Student: The target is a toxin from Rhizobiaceae: MKTLIFAPKATADIDHIYDYTDETWGYNQAEEYTFGIRDFCRALSLGERSGRKIDQIKRGYRALAYGSHFIVYRETPTTISIIRVLHQRMNIGGHL

The starting antibody Fv, numbered sequentially along each chain, is: VH: EVTLKESGPALVKPTQTLTLTCTFSGFSLSAPGVLVGWIRQPPGKALEWLANINNEDKKTYNPSLKNRLTISKDTSKNQVVLTMTNMDPVDTATYYCARGELIPFDVWGQGTMVTVSS VL: DIQMTQSPSSLSASVGDRVTITCLASEDIRSFLAWYQQKPGKAPKLLIYAADKLLSGVPSRFSGSGSGTDYTLTISSLQPEDFATYYCQQYKRFPWTFGGGTKVEIK

Backbone model:
Amino acid sequence: MKTLIFAPKATADIDHIYDYTDETWGYNQAEEYTFGIRDFCRALSLGERSGRKIDQIKRGYRALAYGSHFIVYRETPTTISIIRVLHQRMNIGGHL
Amino acid sequence: EVTLKESGPALVKPTQTLTLTCTFSGFSLSAPGVLVGWIRQPPGKALEWLANINNEDKKTYNPSLKNRLTISKDTSKNQVVLTMTNMDPVDTATYYCARGELIPFDVWGQGTMVTVSS
Amino acid sequence: DIQMTQSPSSLSASVGDRVTITCLASEDIRSFLAWYQQKPGKAPKLLIYAADKLLSGVPSRFSGSGSGTDYTLTISSLQPEDFATYYCQQYKRFPWTFGGGTKVEIK
């Protein structure tokens, strides 16, 4: 099991997703969707899930899809570092 | 490919009720995180948001028009319907429907021009 | 209601120019701001959401910045296909509101 770390921008990304979802759909959808994001992040740290390499965008980075978003992260032998949580329609490379 | 298309009358007389239908493909309005909204644009003027409906049937309306607007969906037909009562010449505009999927309006229809005159 | 004041209302520029468009919200919108491009006779196209997040397929010469009440769209080197009207939109709170638009014209 690897140590799970959230970068400040990843936390801000999740907060933004929560607030938009809460305003537009309501509390239950916001809680459920952002819990799913965090659950997928925990699954990465447990080795239960693995994202695709995106070296063509930025060397050493991986992405895992959840819903309408990609969880962008780095992995070392001891850590999973969540770098961003970005919408699948985004230009990801411009924001890493 | 996601597409939306607006349909309805091109000409409406003052006081009549306008009914516009948004027919879409490439997504379902029953899918989580999806909404459809209506936006209008008078000729040569800025965009004005009218209403949203989401996959959980939460409806939101521009309060300046809320007594005049009704939005509904038929997920089996991939349609959203906007009804606007008591039309006036100032309501002459291009009317757009647009989709959001956990972001603001990322795909728009081509728009339909509605003229209100005697 | 959150009012969006967009400036300038129009500008003339040459290919290669750096263009800056500003959008001022009447209250803190916490970066819940989108930018749209609209060409004549066409529907708007989403360029940027969350103030600075660029959609896929949008050229990297477009960028967004700002926070709180003050937001900016920048085109670093204007191209012929960028002559259009640009709108900001807040989506922090209903009703969603648009700026008045900025028409970018060829000099």

Tutor: All structures and mutation effects here are computed predictions, not measurements.

Student: With H: and L: marking the binder's heavy and light chains, and target residues unprefixed, what do H:P32K and L:K53Y do to binding?

Tutor: They are predicted to improve it, so this design becomes the template for further mutations. In CDR-H1, H:P32 only grazes Q29, whereas lysine forms a salt bridge with E32. In CDR-L2, L:Y53 trades a salt bridge with D13 for a hydrogen bond and removes a positive charge beside R84. Either change could explain the gain.

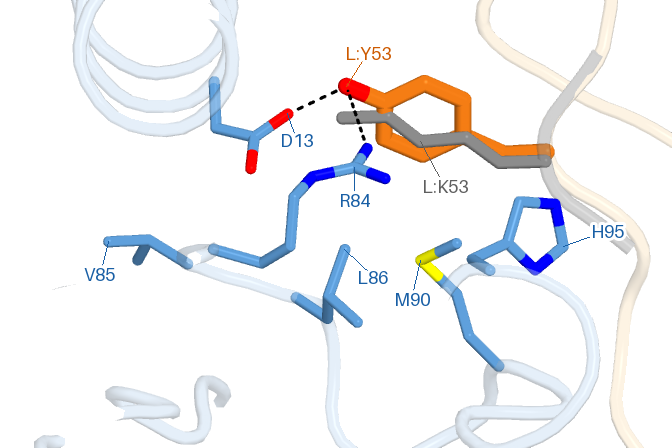
L:K53Y near D13, R84 and M90, with the old side chain gray, the new one orange and target residues blue. Here and below, any dashes link polar atoms that lie close in one sampled model; the text counts only contacts that most of the models share.

Student: Verdict on H:G33F with L:F32L?

Tutor: Strongly beneficial in the prediction, and both enter the template. H:G33 hardly reaches W25, but phenylalanine lies against T21, W25, Q29 and Y33, plausibly burying a largely aromatic patch. In CDR-L1, L:L32 keeps contact with D19 while giving up H16 and Y20. The new ring looks the likelier cause, though this design doesn't separate the two.

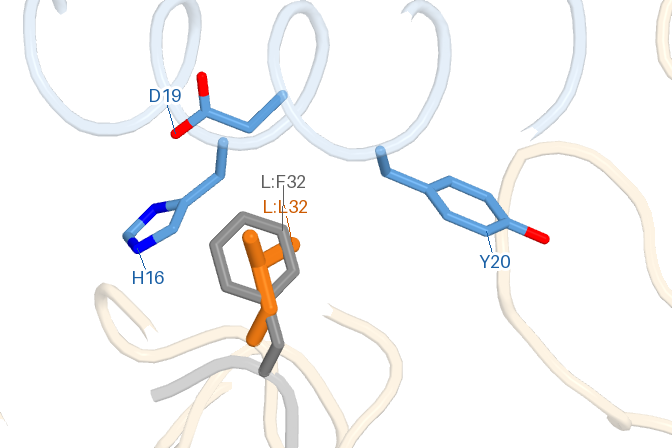
L:F32L beside H16, D19 and Y20.

Student: Can the design with L:Y49Q and L:L54N out-bind the template?

Tutor: No, it is expected to fall short, and the template changes only when a design beats it. Framework position L:49 still rests against M90, and L:54 keeps its backbone hydrogen bonds to N91 and H95. Some CDR-H3 contacts shift, but those at the mutated positions don't explain the drop.

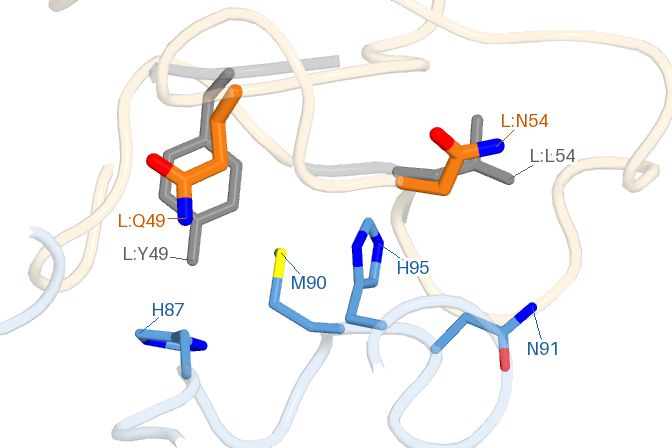
L:L54N and L:Y49Q with H87, M90, N91 and H95.

Student: I'm deciding whether to order H:E56D with L:L32F. Does it bind better or worse than the template?

Tutor: Worse; predicted binding drops. In CDR-H2, H:D56 turns a marginal contact with Q29 into a hydrogen bond, and the restored L:F32 regains H16 and Y20. H:E101 loses its backbone bond to Y20 and its side-chain hold on H87, while H:L102 gains packing, so the cause is unclear. Added contacts at the mutated sites evidently don't guarantee a gain.

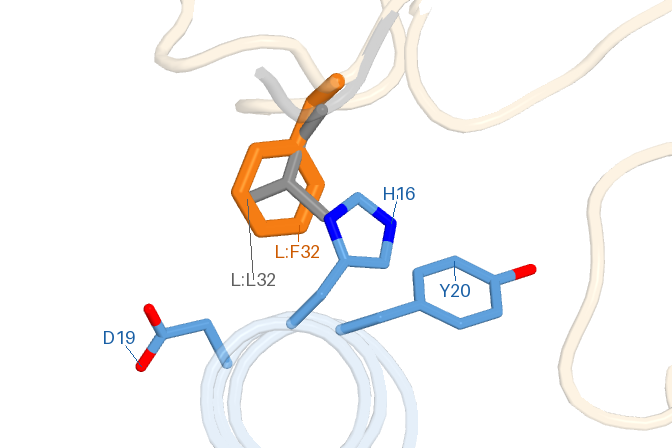
L:L32F beside H16, D19 and Y20.

Student: Do L:D52Q and L:W96H strengthen or weaken the complex?

Tutor: They weaken the modelled complex greatly. In CDR-L3, L:W96 sits against Y20, which the smaller, more polar histidine only brushes. L:Q52 also loses the backbone hydrogen bond to H95. Uncovering the Y20 ring is probably costly, but both losses may count.

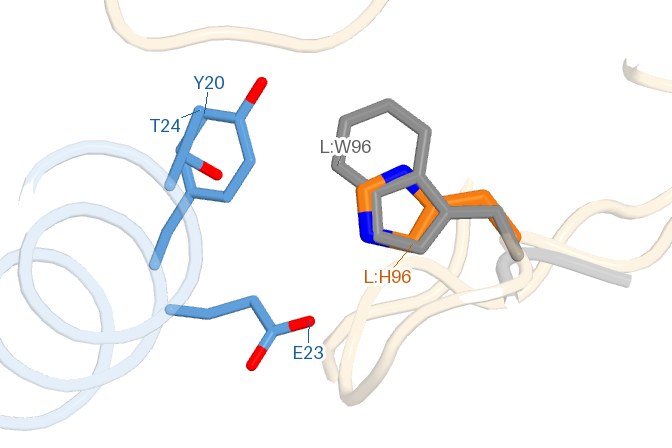
L:W96H near Y20, E23 and T24.

Student: Does H:E101H with L:Y53D outperform the template at binding?

Tutor: No, it is predicted to underperform. In CDR-H3, H:H101 bonds to S68 and, through its backbone, H87, but loses glutamate's packing with H87 and backbone bond to Y20. L:D53 exchanges hydrogen bonds to D13 and H16 for a salt bridge with R84, placing its negative charge near D13. Either mutation could be responsible.

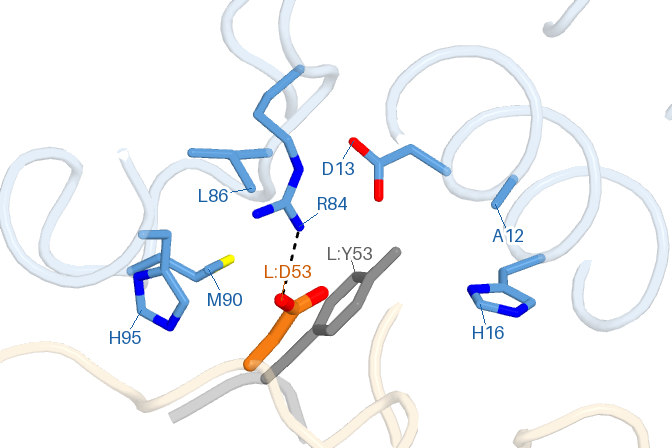
L:Y53D among D13, H16, R84 and M90.

Student: Briefly, how do H:N55I and H:R99D affect binding?

Tutor: They impair computed binding. H:N55 in CDR-H2 hydrogen-bonds to W25, which an isoleucine side chain cannot do. H:R99D removes a positive charge near R89, seemingly a relief, but the aspartate finds no stable target partner. The lost bond may outweigh that relief, or arginine may help shape CDR-H3.

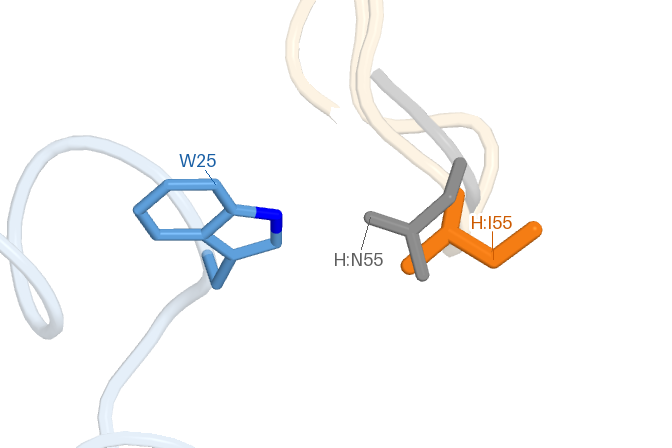
H:N55I next to W25.

Student: What's the verdict on H:E101V plus H:I103N?

Tutor: Highly detrimental, by prediction. Valine cannot make side-chain hydrogen bonds as glutamate does, and holds H87 only through the backbone. H:N103 still touches H87 and gains a backbone bond to Y20, but puts a polar amide where isoleucine offers a hydrophobic surface. The loop may need its polar and nonpolar groups in their original places.

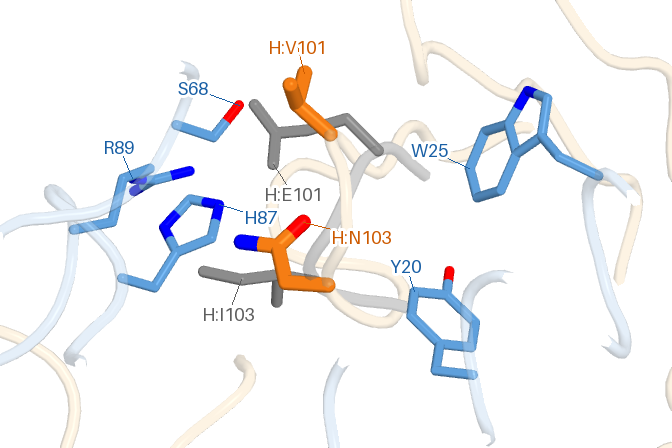
H:E101V and H:I103N with Y20, S68, H87 and R89.

Student: Can L:L55D with L:F94K out-bind the template?

Tutor: No, its predicted binding falls short. L:D55 replaces leucine's faint contacts with a salt bridge to R89, and L:K94 in CDR-L3 swaps ring packing against E23 for a salt bridge to it. Meanwhile, L:L54 and L:S56 lose their backbone bonds to N91 and R89, and H:K58 loses its bond to the E23 backbone. The new charge pairs may not repay those losses.

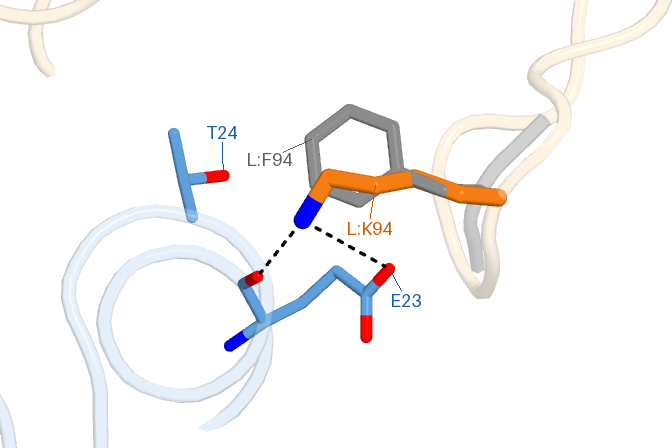
L:F94K beside E23 and T24.

Student: Suppose I order H:N55Y with H:P104E. Should I expect better or worse binding?

Tutor: Expect much worse. H:Y55 gives up the hydrogen bond to W25, leaning against it and bonding to Q29 instead. In CDR-H3, H:E104 replaces proline's packing against Y20 with a hydrogen bond. H:N54 and H:K58 also lose their bonds to the target backbone at T24 and E23. Tyrosine may crowd CDR-H2, and removing proline may loosen CDR-H3.

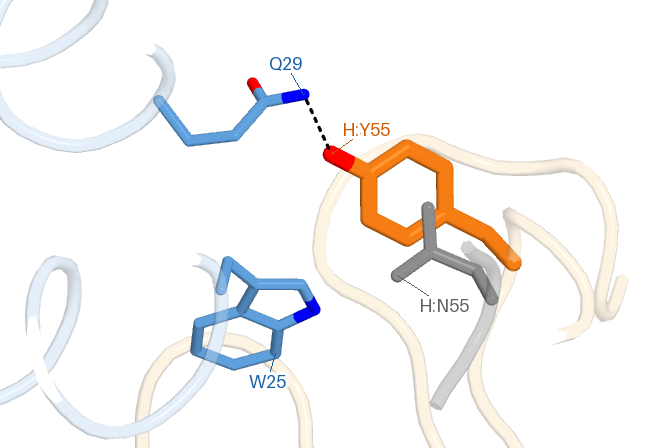
H:N55Y near W25 and Q29.

Student: Do H:E101Q and L:K92R make the complex stronger or weaker?

Tutor: Weaker, as modelled. Glutamine has nearly glutamate's shape but no charge. It meets H87 through the backbone instead of the side chain, and loses the backbone bond to Y20. In CDR-L3, L:92 stays at the fringe, with lysine skimming E23 and arginine skimming D19 and E23. That makes H:E101Q the likelier cause.

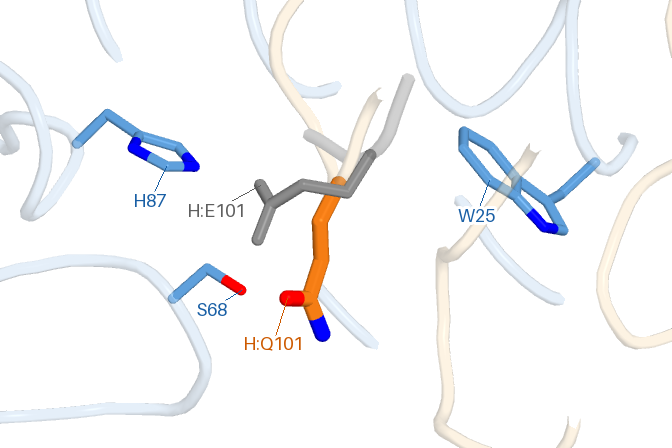
H:E101Q near W25, S68 and H87.

Student: Does H:E101Q paired with H:E56Q outperform the template?

Tutor: No, it underperforms in the prediction. H:56 makes only glancing contact with W25 and Q29 as either residue, while H:Q101 shows the same changes as before. Two designs now pair H:E101Q with different peripheral mutations and both decline, suggesting that the carboxylate matters, although neither tests it alone.

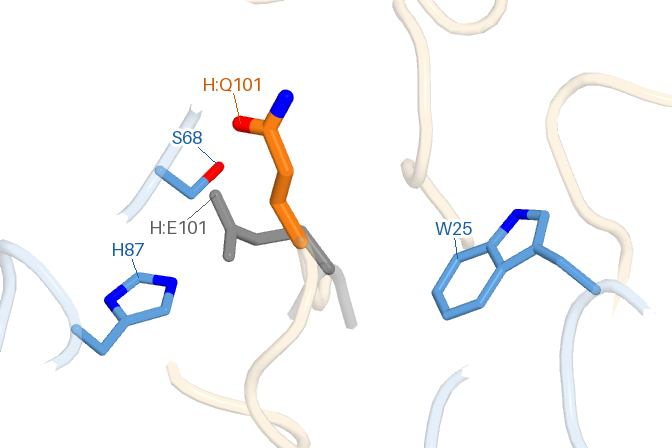
H:E101Q with W25, S68 and H87 around it.

Student: Briefly, what do H:F33G and L:Y53K do to binding?

Tutor: They are expected to impair it severely. Both restore starting residues. Glycine abandons the ring's packing with T21, W25, Q29 and Y33, while lysine recovers the D13 salt bridge but again sits close to positive R84. This fits the earlier gains, without showing which reversal costs more.

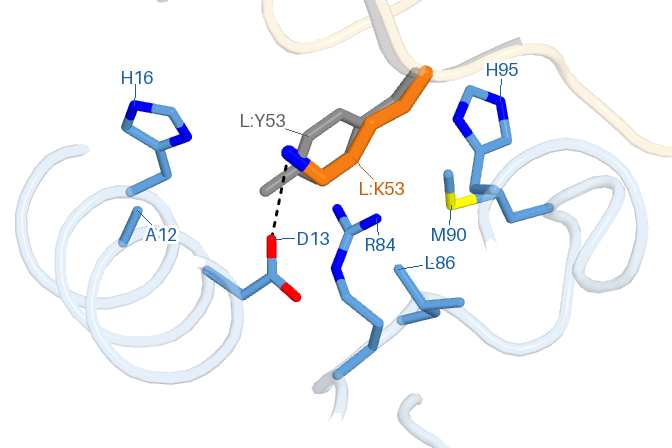
L:Y53K among D13, H16, R84, L86 and M90.

Student: And the verdict on L:D52N with L:Y91I?

Tutor: Neutral; computed binding is about the same, so the template stays. L:N52 keeps the backbone hydrogen bond to H95, which needs no side-chain charge. In CDR-L3, isoleucine rests against Y20 as tyrosine does. A hydrophobic side chain without a ring seems sufficient at L:91, unless the two mutations offset each other.

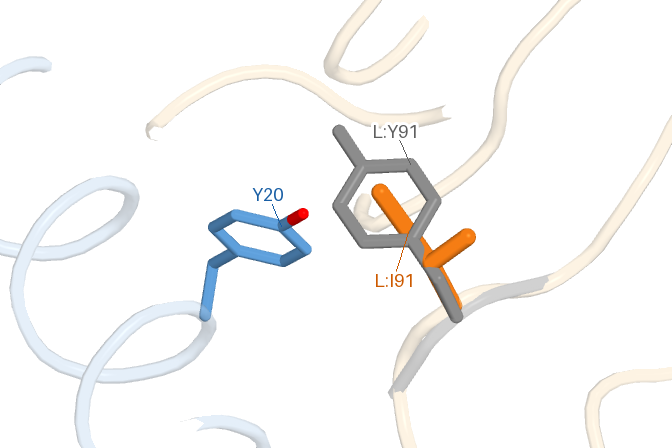
L:Y91I next to Y20.

Student: Can H:I103K with L:F94R out-bind the template?

Tutor: No, it is predicted to fall far short. H:K103 adds hydrogen bonds to Y20 and H87, but brings a positive charge close to R89 at a formerly hydrophobic position. L:R94, like lysine there, trades ring packing for a salt bridge with E23, and H:K58 again loses its bond to that residue's backbone. Repulsion and the cost of stripping water from charged groups may outweigh the new bonds.

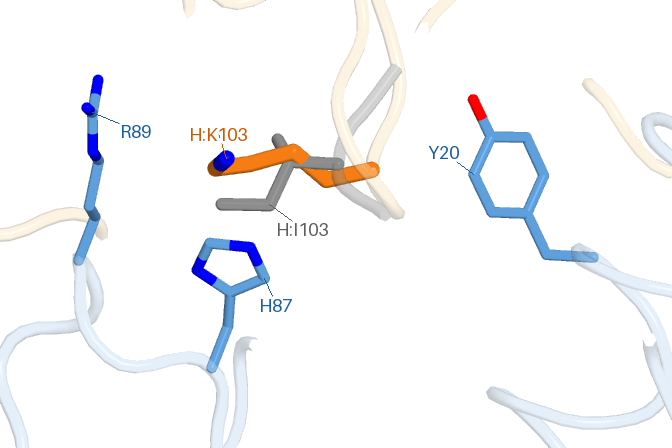
H:I103K near Y20, H87 and R89.

Student: If I order L:Y49Q with L:Y53E, does it bind better or worse than the template?

Tutor: Better; predicted binding improves, and both mutations are kept. L:Q49 lies against M90 as tyrosine does. L:E53 gives up hydrogen bonds to D13 and H16, but forms a salt bridge with R84 and packs against L86 as well as M90, despite the nearby charge of D13. The shorter aspartate also reaches R84 but lacks the L86 contact, so length may matter.

Since L:Y49Q also appears in a losing design, glutamate is the more plausible contributor, though nothing isolates it. Elsewhere, H:L102 gains T21 and W25, while H:E101 switches from a side-chain to a backbone bond with H87. That switch occurs in several losing designs too, so it cannot by itself explain their decline.

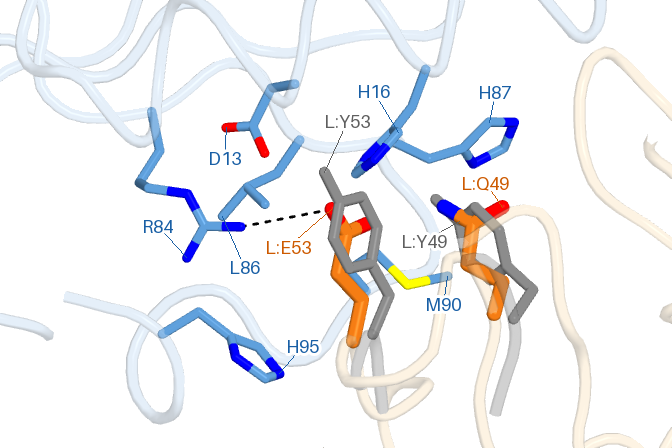
L:Y53E and L:Y49Q with D13, H16, R84, L86 and M90.

Student: Which design is best overall?

Tutor: That one, which is predicted to bind far better than the start. It carries H:P32K, H:G33F, L:F32L, L:Y49Q and L:K53E, and its modelled interface is a confident one.

Its sequence is: VH: EVTLKESGPALVKPTQTLTLTCTFSGFSLSAKFVLVGWIRQPPGKALEWLANINNEDKKTYNPSLKNRLTISKDTSKNQVVLTMTNMDPVDTATYYCARGELIPFDVWGQGTMVTVSS VL: DIQMTQSPSSLSASVGDRVTITCLASEDIRSLLAWYQQKPGKAPKLLIQAADELLSGVPSRFSGSGSGTDYTLTISSLQPEDFATYYCQQYKRFPWTFGGGTKVEIK

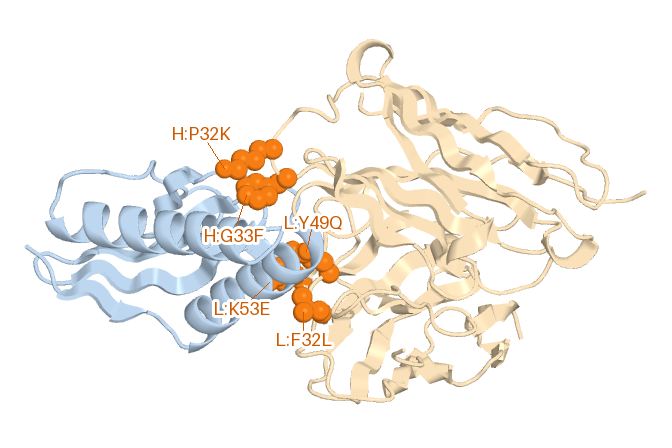
The whole final complex, with the target pale blue, the binder pale orange and side chains that differ from the start as orange spheres.

Student: So what does this target want from a binder?

Tutor: The predictions favor hydrophobic cover for its aromatic residues. H:F33 and H:L102 lie over T21, W25 and Y33, with H:L35 also against W25. Y20 is met by the large ring of L:W96 and by L:91, where tyrosine or isoleucine appears to serve. Hydrophobic residues also seem preferred at H:103, against H87, R89 and M90, and at L:94, against E23 and T24. Leucine at L:32 accompanies better results than phenylalanine.

Around that core, they favor well-placed charges: positive at H:32 for E32 and at L:30 for D19, and negative at L:53 for R84 and at H:106 for R89, though L:30 and H:106 are never varied. They also favor keeping glutamate at H:101, proline at H:104, a small hydrogen-bonding residue at H:55, and the backbone bonds that tie CDR-L2 to R89 and N91 and CDR-H2 to E23 and T24.

They argue against glycine at H:33, histidine at L:96, polar or positive residues at H:103, and positive charges at L:53 or L:94. A new salt bridge is no assurance of a gain when packing or backbone bonds are lost with it. Because every design changes two residues together, each single-position preference remains an inference.